Minibinder variants against the bacterial phosphohistidine phosphatase SixA

Target sequence: MNLYIMRHAEAEDEVESGSDEARPLTVRGRERTRDAAGGLRALGLRFDVILTSSLLRAAETAELVADEYASNPPPQVLPALSPDVSPREALAALAPFAHQGEVLVVGHEPQLSKLVALLLTSDDTLAIRLKKGACVALDLSKTIEPGAGELRWMLTQRQLRKLRKS

Starting binder sequence: RSKAEPLQSKNVKLKAVAEYKGYTIIVFENLVNGKPLMFAPENTDDEDDTDQIALMYDGLTPEEVVEIAKALIDRFLSLD

Co-folded model of the target and the binder:
Amino acid sequence: MNLYIMRHAEAEDEVESGSDEARPLTVRGRERTRDAAGGLRALGLRFDVILTSSLLRAAETAELVADEYASNPPPQVLPALSPDVSPREALAALAPFAHQGEVLVVGHEPQLSKLVALLLTSDDTLAIRLKKGACVALDLSKTIEPGAGELRWMLTQRQLRKLRKS
Amino acid sequence: RSKAEPLQSKNVKLKAVAEYKGYTIIVFENLVNGKPLMFAPENTDDEDDTDQIALMYDGLTPEEVVEIAKALIDRFLSLD
């Protein structure tokens, strides 16, 4: 499995919906996500599975990435990508996808950076951070366990947007 | 410098640090697999519009990884 870990894009800060779960992407967040998805396309990427948290900002980010190709699947919710779930639980929830080729997950900080650290170094303490819309690509072809991931690349949303325009 | 030090991770070892065109290039050895991990954050407070590069290369020295990071920084700067 190649695993792609993306943090949701810029979202509205207001809680007029009455819940954090219902915060949508900003206009800028949506536009930048479309541009970043074009950058992923310029890298030759398509996905066999797209997983998201149930939070609207993550689901919208995932949907915009999915829309870049007709061959991308619609996103599906993985409950373990909820921001309150431990990185070890999120890792365990990926095991059923081990035989998929290209898997995208869209979620939240600090869970995602801890998941990356866990996959690279066997513990979640390496101080890396994913900025909004950033994506990390990991090679998990050996196994889906702590320390078994190999870093292919990490790019910010700005870098993905630049790759579209190149 | 403190950003580059793996004080909270026993499974990495700092191998190189370099400054290049407003980026801090940081190379660790990943003690789990013996391979270098490179992170190169842009030195800026702008959280919305900034660059960061991270890569792993098999079979390269820390010095070779730093030179690759410089080339990648130059490549992304050329896209502006």

The site on SixA has three parts: a stretch from Leu120 to Lys132 that is mostly loop, a strand from Glu150 to Leu155, and a helix carrying Arg158, Gln159, Arg161, Lys162 and Leu163. The 80-residue binder lays its fourth strand alongside the target strand, while its loops, other strands and second helix meet the surrounding surface. All structures and binding effects here are model predictions, and experiments might show something different.

Each candidate makes two changes to the working design, the best binder so far. Residues numbered above 80 always belong to the target, and the rest belong to the binder unless stated otherwise.

1. K35R and D80L lower predicted affinity, so the starting binder remains the working design. Arg35, on the third strand, keeps the salt bridge to target Glu150 and sits near the like-charged Lys142. At the binder's C-terminus, Leu80 rests against Lys162 but cannot form the salt bridges that Asp80 makes to Arg158 and Lys162. The lost charge pairing is a plausible cause, though neither change is tested alone.

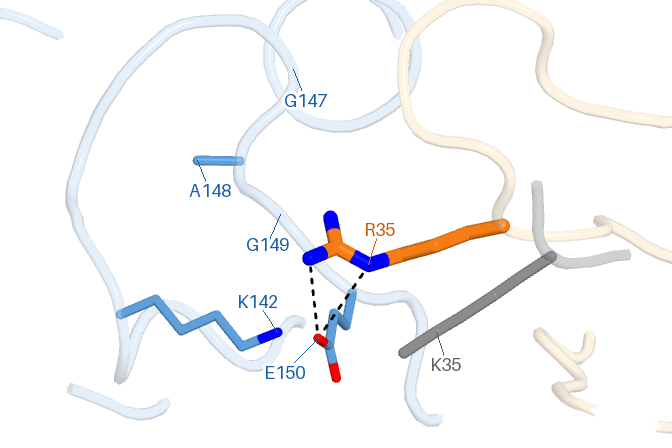
K35R near target Lys142 and Glu150, with the old side chain in gray, the new one in orange and target residues in blue. Only one of the repeated predictions is pictured each time, with dashes for its possible hydrogen bonds; the text follows the consensus of the predictions, so the two can differ.

2. S9G and R75F raise predicted affinity, and both enter the working design. Arg75, on the second helix, has no steady target contact, whereas Phe75 lies against Leu163. In the loop, Gly9 only grazes Thr125 and Leu126, loosening the contact Ser9 has with Leu126, and Asn11 loses its hydrogen bond to Asp123. The new hydrophobic contact may outweigh these losses, or glycine's flexibility may help.

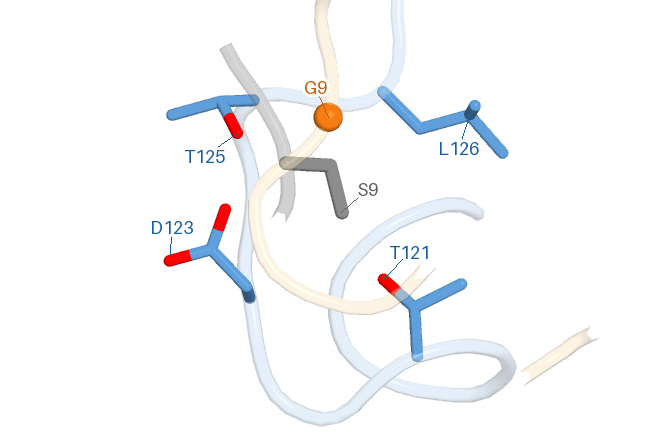
S9G beside target Asp123, Thr125 and Leu126.

3. P36L with L55A gives a better predicted binder, which becomes the working design. Position 36, on the third strand, makes no lasting contact as either proline or leucine. Position 55, on the fourth, only brushes target Leu151 and Arg152 before and after. The contacts do not explain the gain.

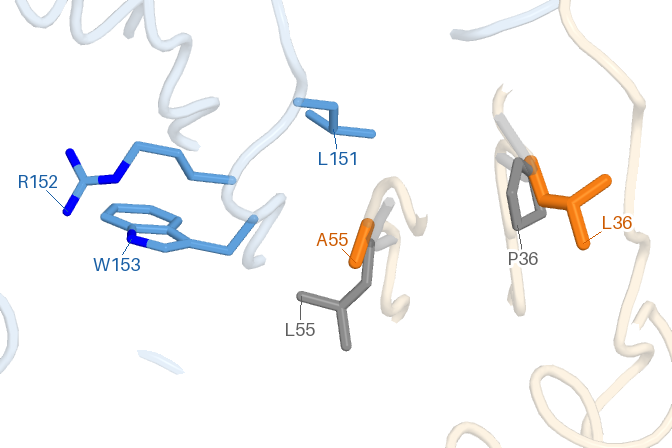
L55A and P36L with target Leu151, Arg152 and Trp153.

4. T50D with D51G is predicted to be neutral, and the working design stays. Gly51 gives up the salt bridges of Asp51 to target Arg158 and Lys162. Next to it in the loop, Asp50 gains one to Lys131 and keeps the backbone hydrogen bond to Thr156. Shifting the acid by one position may trade one favorable charge pairing for another.

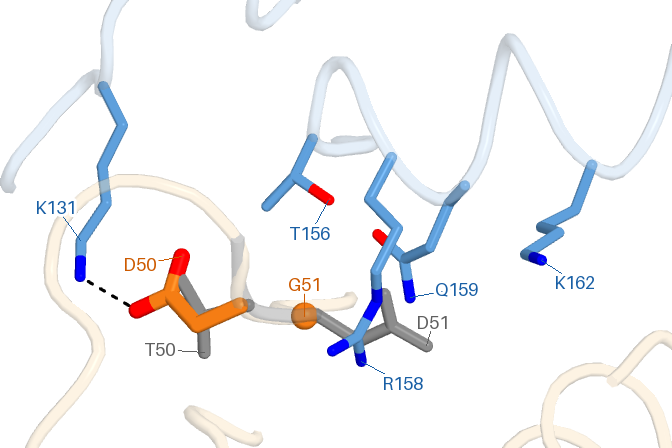
T50D and D51G among target Lys131, Thr156, Arg158 and Lys162.

5. F28W and D49W leave predicted affinity about the same and are not carried forward. On the second strand, Trp28 reaches target Leu126 and Ile128, where Phe28 has no steady contact. In the loop, Trp49 leans on target Arg32 but loses the salt bridge to Arg161, and the bridge from Glu42 to Arg158 also goes. A hydrophobic gain and an electrostatic loss may be cancelling.

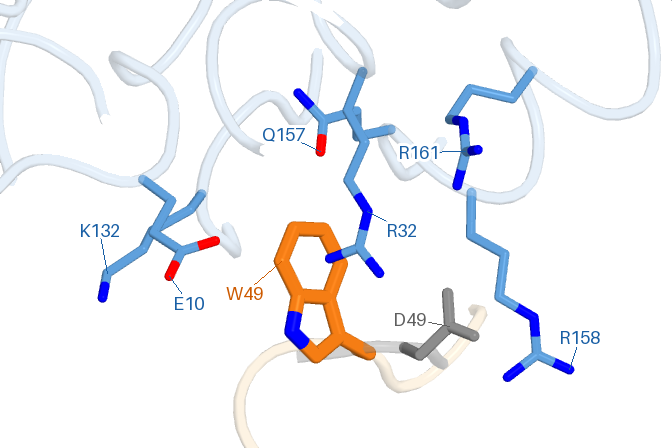
D49W with target Arg32, Arg158 and Arg161.

6. With R1M and M56E, computed binding is essentially unchanged, and the working design stands. Residue 1 has no stable target contact in either form. On the fourth strand, Glu56 loses methionine's contact with Glu150, but keeps the packing and backbone pairing with Leu151 and adds a hydrogen bond to that residue's backbone. Methionine seems replaceable here when the strands stay paired.

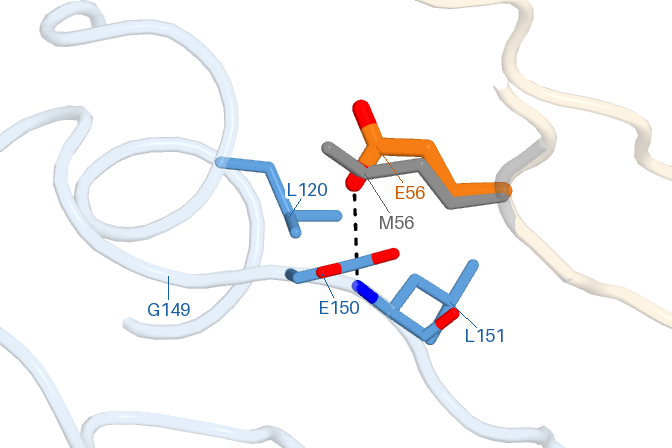
M56E beside target Glu150 and Leu151.

7. K35N and A55W make a poorer predicted binder and are set aside. Asn35 loses the salt bridge to target Glu150 and finds no other partner. Trp55 lies against Trp153 and hydrogen-bonds to the backbone of Arg152, much more contact than alanine makes. Either these additions fail to repay the lost charge pair, or the large ring carries a cost of its own.

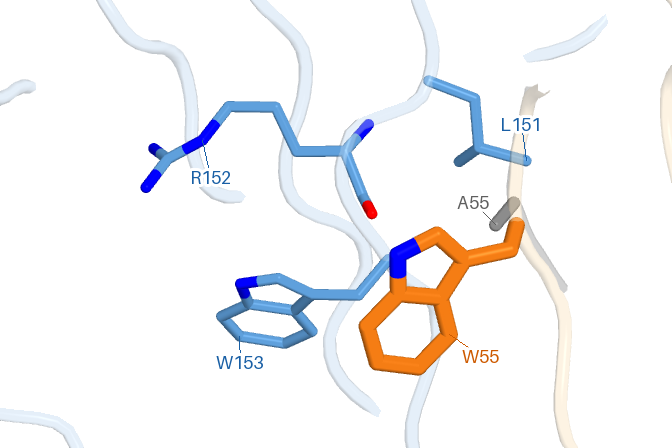
A55W against target Leu151, Arg152 and Trp153.

8. Computed binding goes down with A54M and M56N, so neither is kept. Met54 retains alanine's backbone pairing with target Met154 and extends to Ile128 and Leu151. Asn56 still touches Leu151, but loses the backbone hydrogen bond to it and the contact with Glu150. Weaker strand pairing at 56 or crowding at 54 could account for the decrease.

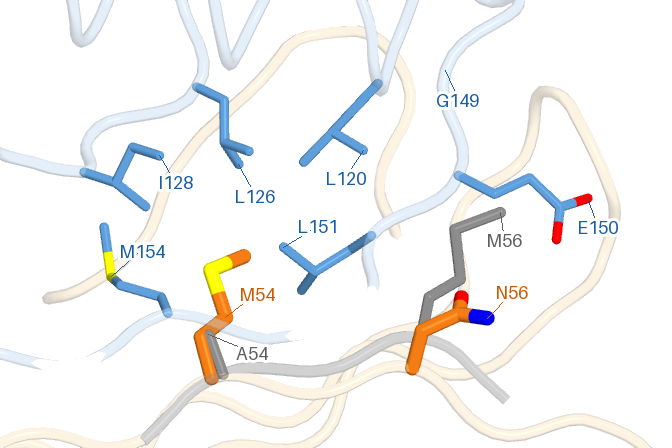
A54M and M56N facing target Ile128, Glu150, Leu151 and Met154.

9. L7I with D51L is predicted to be deleterious, and the candidate is dropped. Ile7, on the first helix, meets target Leu126 and Ala127, where Leu7 has no regular partner. Leu51 lies along Arg158, Gln159 and Lys162 without aspartate's salt bridges, and Glu42 loses its bridge to Arg158 too. A nonpolar side chain is probably a poor substitute for an acid beside this basic helix.

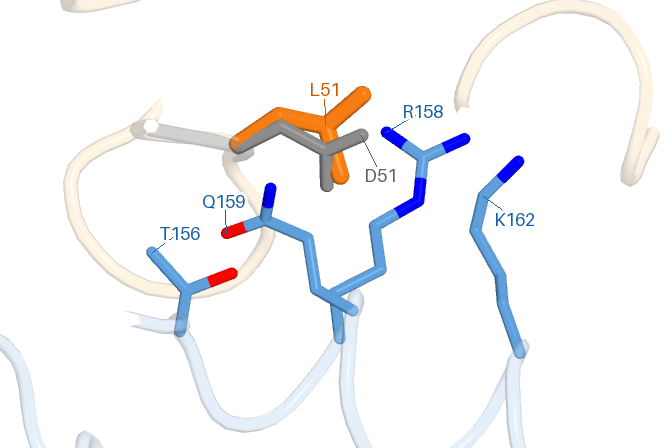
D51L beside target Arg158, Gln159 and Lys162.

10. For D51Q and D80Q, predicted affinity is lower, and the working design is retained. Gln51 stays against target Arg158 and Gln159 but forms no salt bridges, while Gln80 lets go of Lys162. Glu42 again loses its bridge to Arg158. Glutamine is polar but uncharged, so the result suggests that this helix favors negative charge over polarity alone.

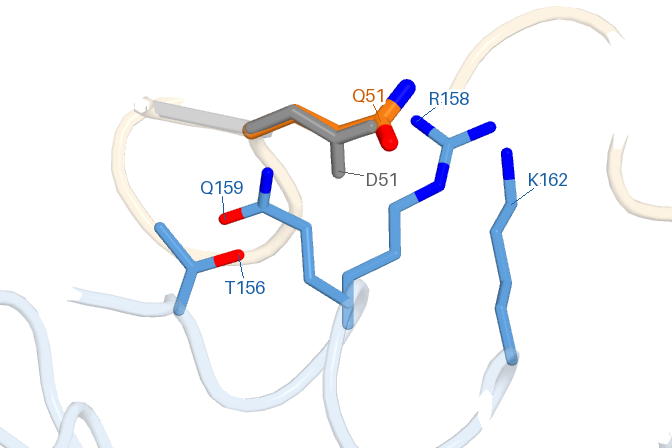
D51Q with target Arg158, Gln159 and Lys162.

11. Predicted affinity decreases sharply with Q52T and F76Q, which are discarded. On the fourth strand, Thr52 keeps glutamine's contacts with target Met154, Thr156 and Gln159. On the second helix, Gln76 hydrogen-bonds to Gln159 but gives up the hydrophobic contacts of Phe76 with Leu155 and Leu163. The backbone bond between Ala54 and Met154 also disappears. Loss of the aromatic ring is the likelier cause.

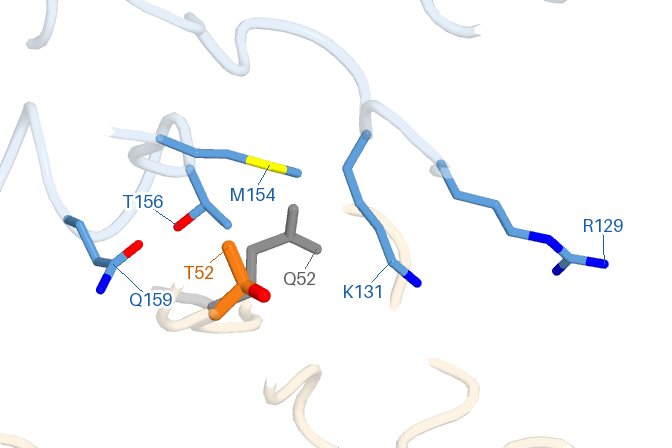
Q52T among target Met154, Thr156 and Gln159.

12. D51N and A54I give a much poorer predicted binder and are not adopted. Asn51 hydrogen-bonds to target Arg158, but the salt bridges from positions 51 and 42 are gone. Ile54 touches Ile128, Leu151 and Met154, yet loses the backbone pairing with Met154. A branched side chain may hold the strands apart, compounding the loss of charge.

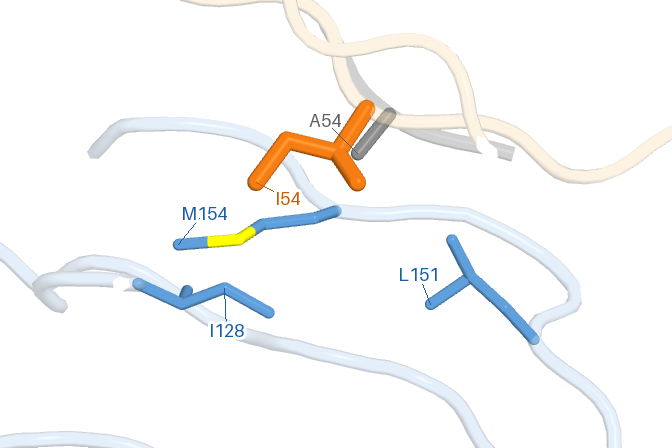
A54I facing target Ile128, Leu151 and Met154.

13. E47D with F76L is predicted to be strongly deleterious, leaving the working design as it is. Loop residue 47 only skims target Lys131 as either acid. Leu76 loses Leu155 and Leu163 and scarcely reaches Gln159. Phe75 also leaves Leu163, and both Ala54 and Met56 lose their backbone bonds to the target strand. Together with candidate 11, this suggests that Phe76 supports the wider interface in a way that even another hydrophobic residue may not.

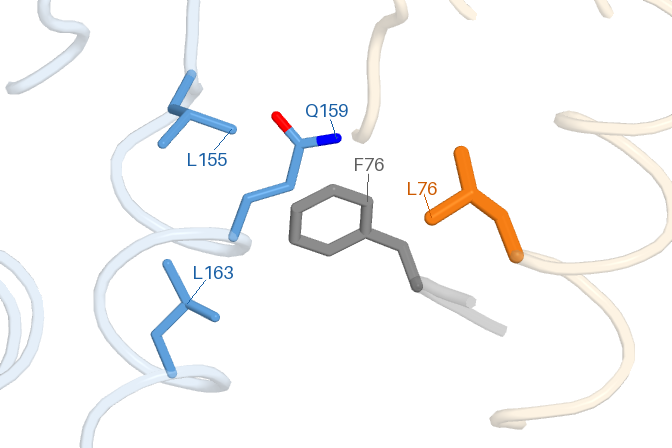
F76L near target Leu155, Gln159 and Leu163.

14. With N30Y and D49Y, computed binding goes down steeply, and both are rejected. On the second strand, Tyr30 exchanges asparagine's hydrogen bond to the Leu120 backbone for contact with Thr121, while Asn11 loses its hold on Thr121 and Val12 leaves Leu126. Tyr49 keeps the backbone bond to Arg158 but loses the Arg161 salt bridge. Candidate 5 loses that bridge without a net cost, so disruption of the Asn11 loop by the bulky Tyr30 is a reasonable suspect.

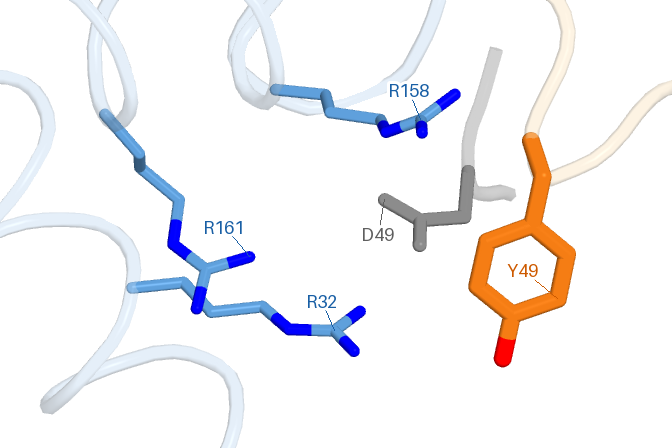
D49Y with target Arg32, Arg158 and Arg161.

15. L7M and N30L have little effect on predicted affinity and are not taken up. Met7 reaches target Ile128, a contact Leu7 lacks. Leu30 loses the hydrogen bond to Leu120 and sits only lightly against Leu120 and Thr121. That bond may be dispensable, or the new methionine contact may make up for it.

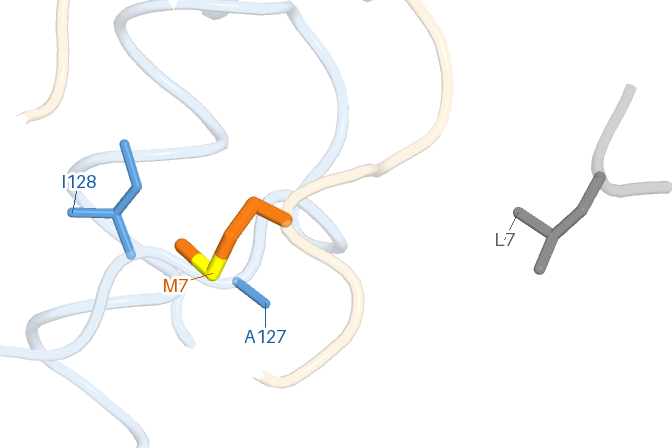
L7M near target Ala127 and Ile128, with the old binder laid onto the new pose.

16. N30L with D49Q is predicted to be neutral, so the working design holds. Leu30 again lacks the bond to target Leu120. Gln49 keeps its backbone bond to Arg158 but not the salt bridge to Arg161, and Glu42 loses its bridge to Arg158. New hydrogen bonds, including Asn11 to Asp123 and Asp51 to Thr156, may compensate. Since Asn30 and Asp49 can be replaced together, the drop in candidate 14 probably comes from introducing one or both tyrosines.

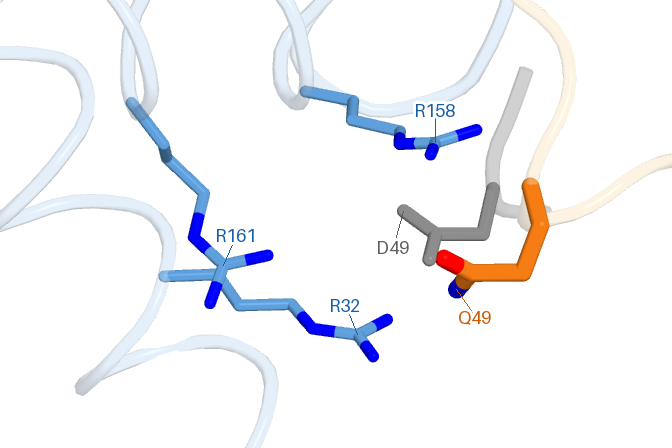
D49Q beside target Arg32, Arg158 and Arg161.

17. Predicted affinity increases with P6E and F28W, and both join the working design. Trp28 again adds contact with target Leu126 and Ile128. On the first helix, Glu6 only brushes Ala127, where proline has no steady contact, but Leu7 now settles against Ala127 and forms a backbone hydrogen bond with it. Val12 loses its contact with Leu126. The larger ring may cover the hydrophobic patch better, and removing proline may free the backbone to pair. Neither change can take sole credit.

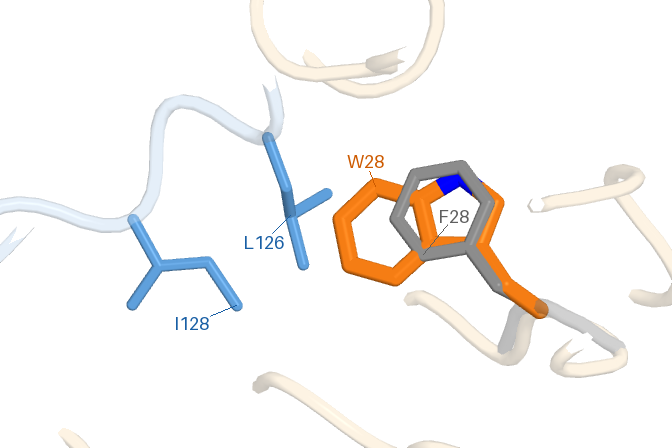
F28W against target Leu126 and Ile128.

Candidate 17 is the best design overall, carrying P6E, S9G, F28W, P36L, L55A and R75F. It is a far better predicted binder than the start, and its interface is modelled with confidence.

Final binder sequence: RSKAEELQGKNVKLKAVAEYKGYTIIVWENLVNGKLLMFAPENTDDEDDTDQIAAMYDGLTPEEVVEIAKALIDFFLSLD

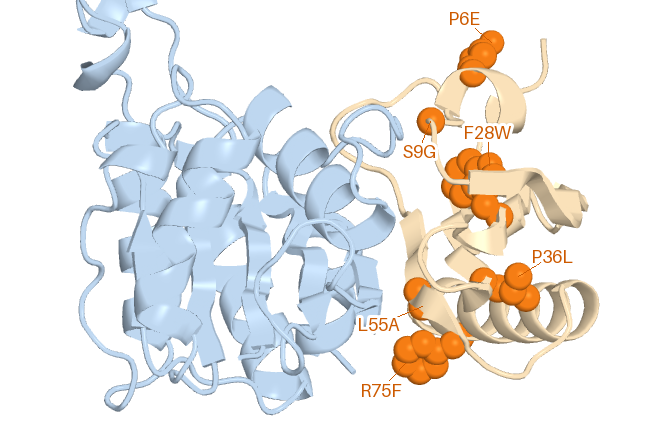
The final complex, with the target in pale blue, the binder in pale orange and the side chains that differ from the start as orange spheres.

Against SixA, the predictions favor a paired strand flanked by aromatic side chains, although the role of each position is inferred from changes made in pairs. The clearest preference is for phenylalanine at binder position 76, against target Leu155, Gln159 and Leu163. Phe75 on Leu163 and Trp28 on Leu126 and Ile128 each accompany a predicted gain. Along the strand, the favored pattern is small side chains at 54 and 55, with a residue at 56, such as methionine or glutamate, that preserves backbone pairing with Leu151.

The predictions also favor complementary charge: acids at 42, 51 and 80 facing target Arg158 and Lys162, and lysine at 35 facing Glu150. Positions 30 and 49 are more tolerant, though not of tyrosine at both. The things to avoid are a smaller or polar residue at 76, bulk at 54 or 55, and removal of the acid at 51 without another supplied nearby. Extra side-chain contact is not expected to help if it costs the backbone hydrogen bonds between the strands.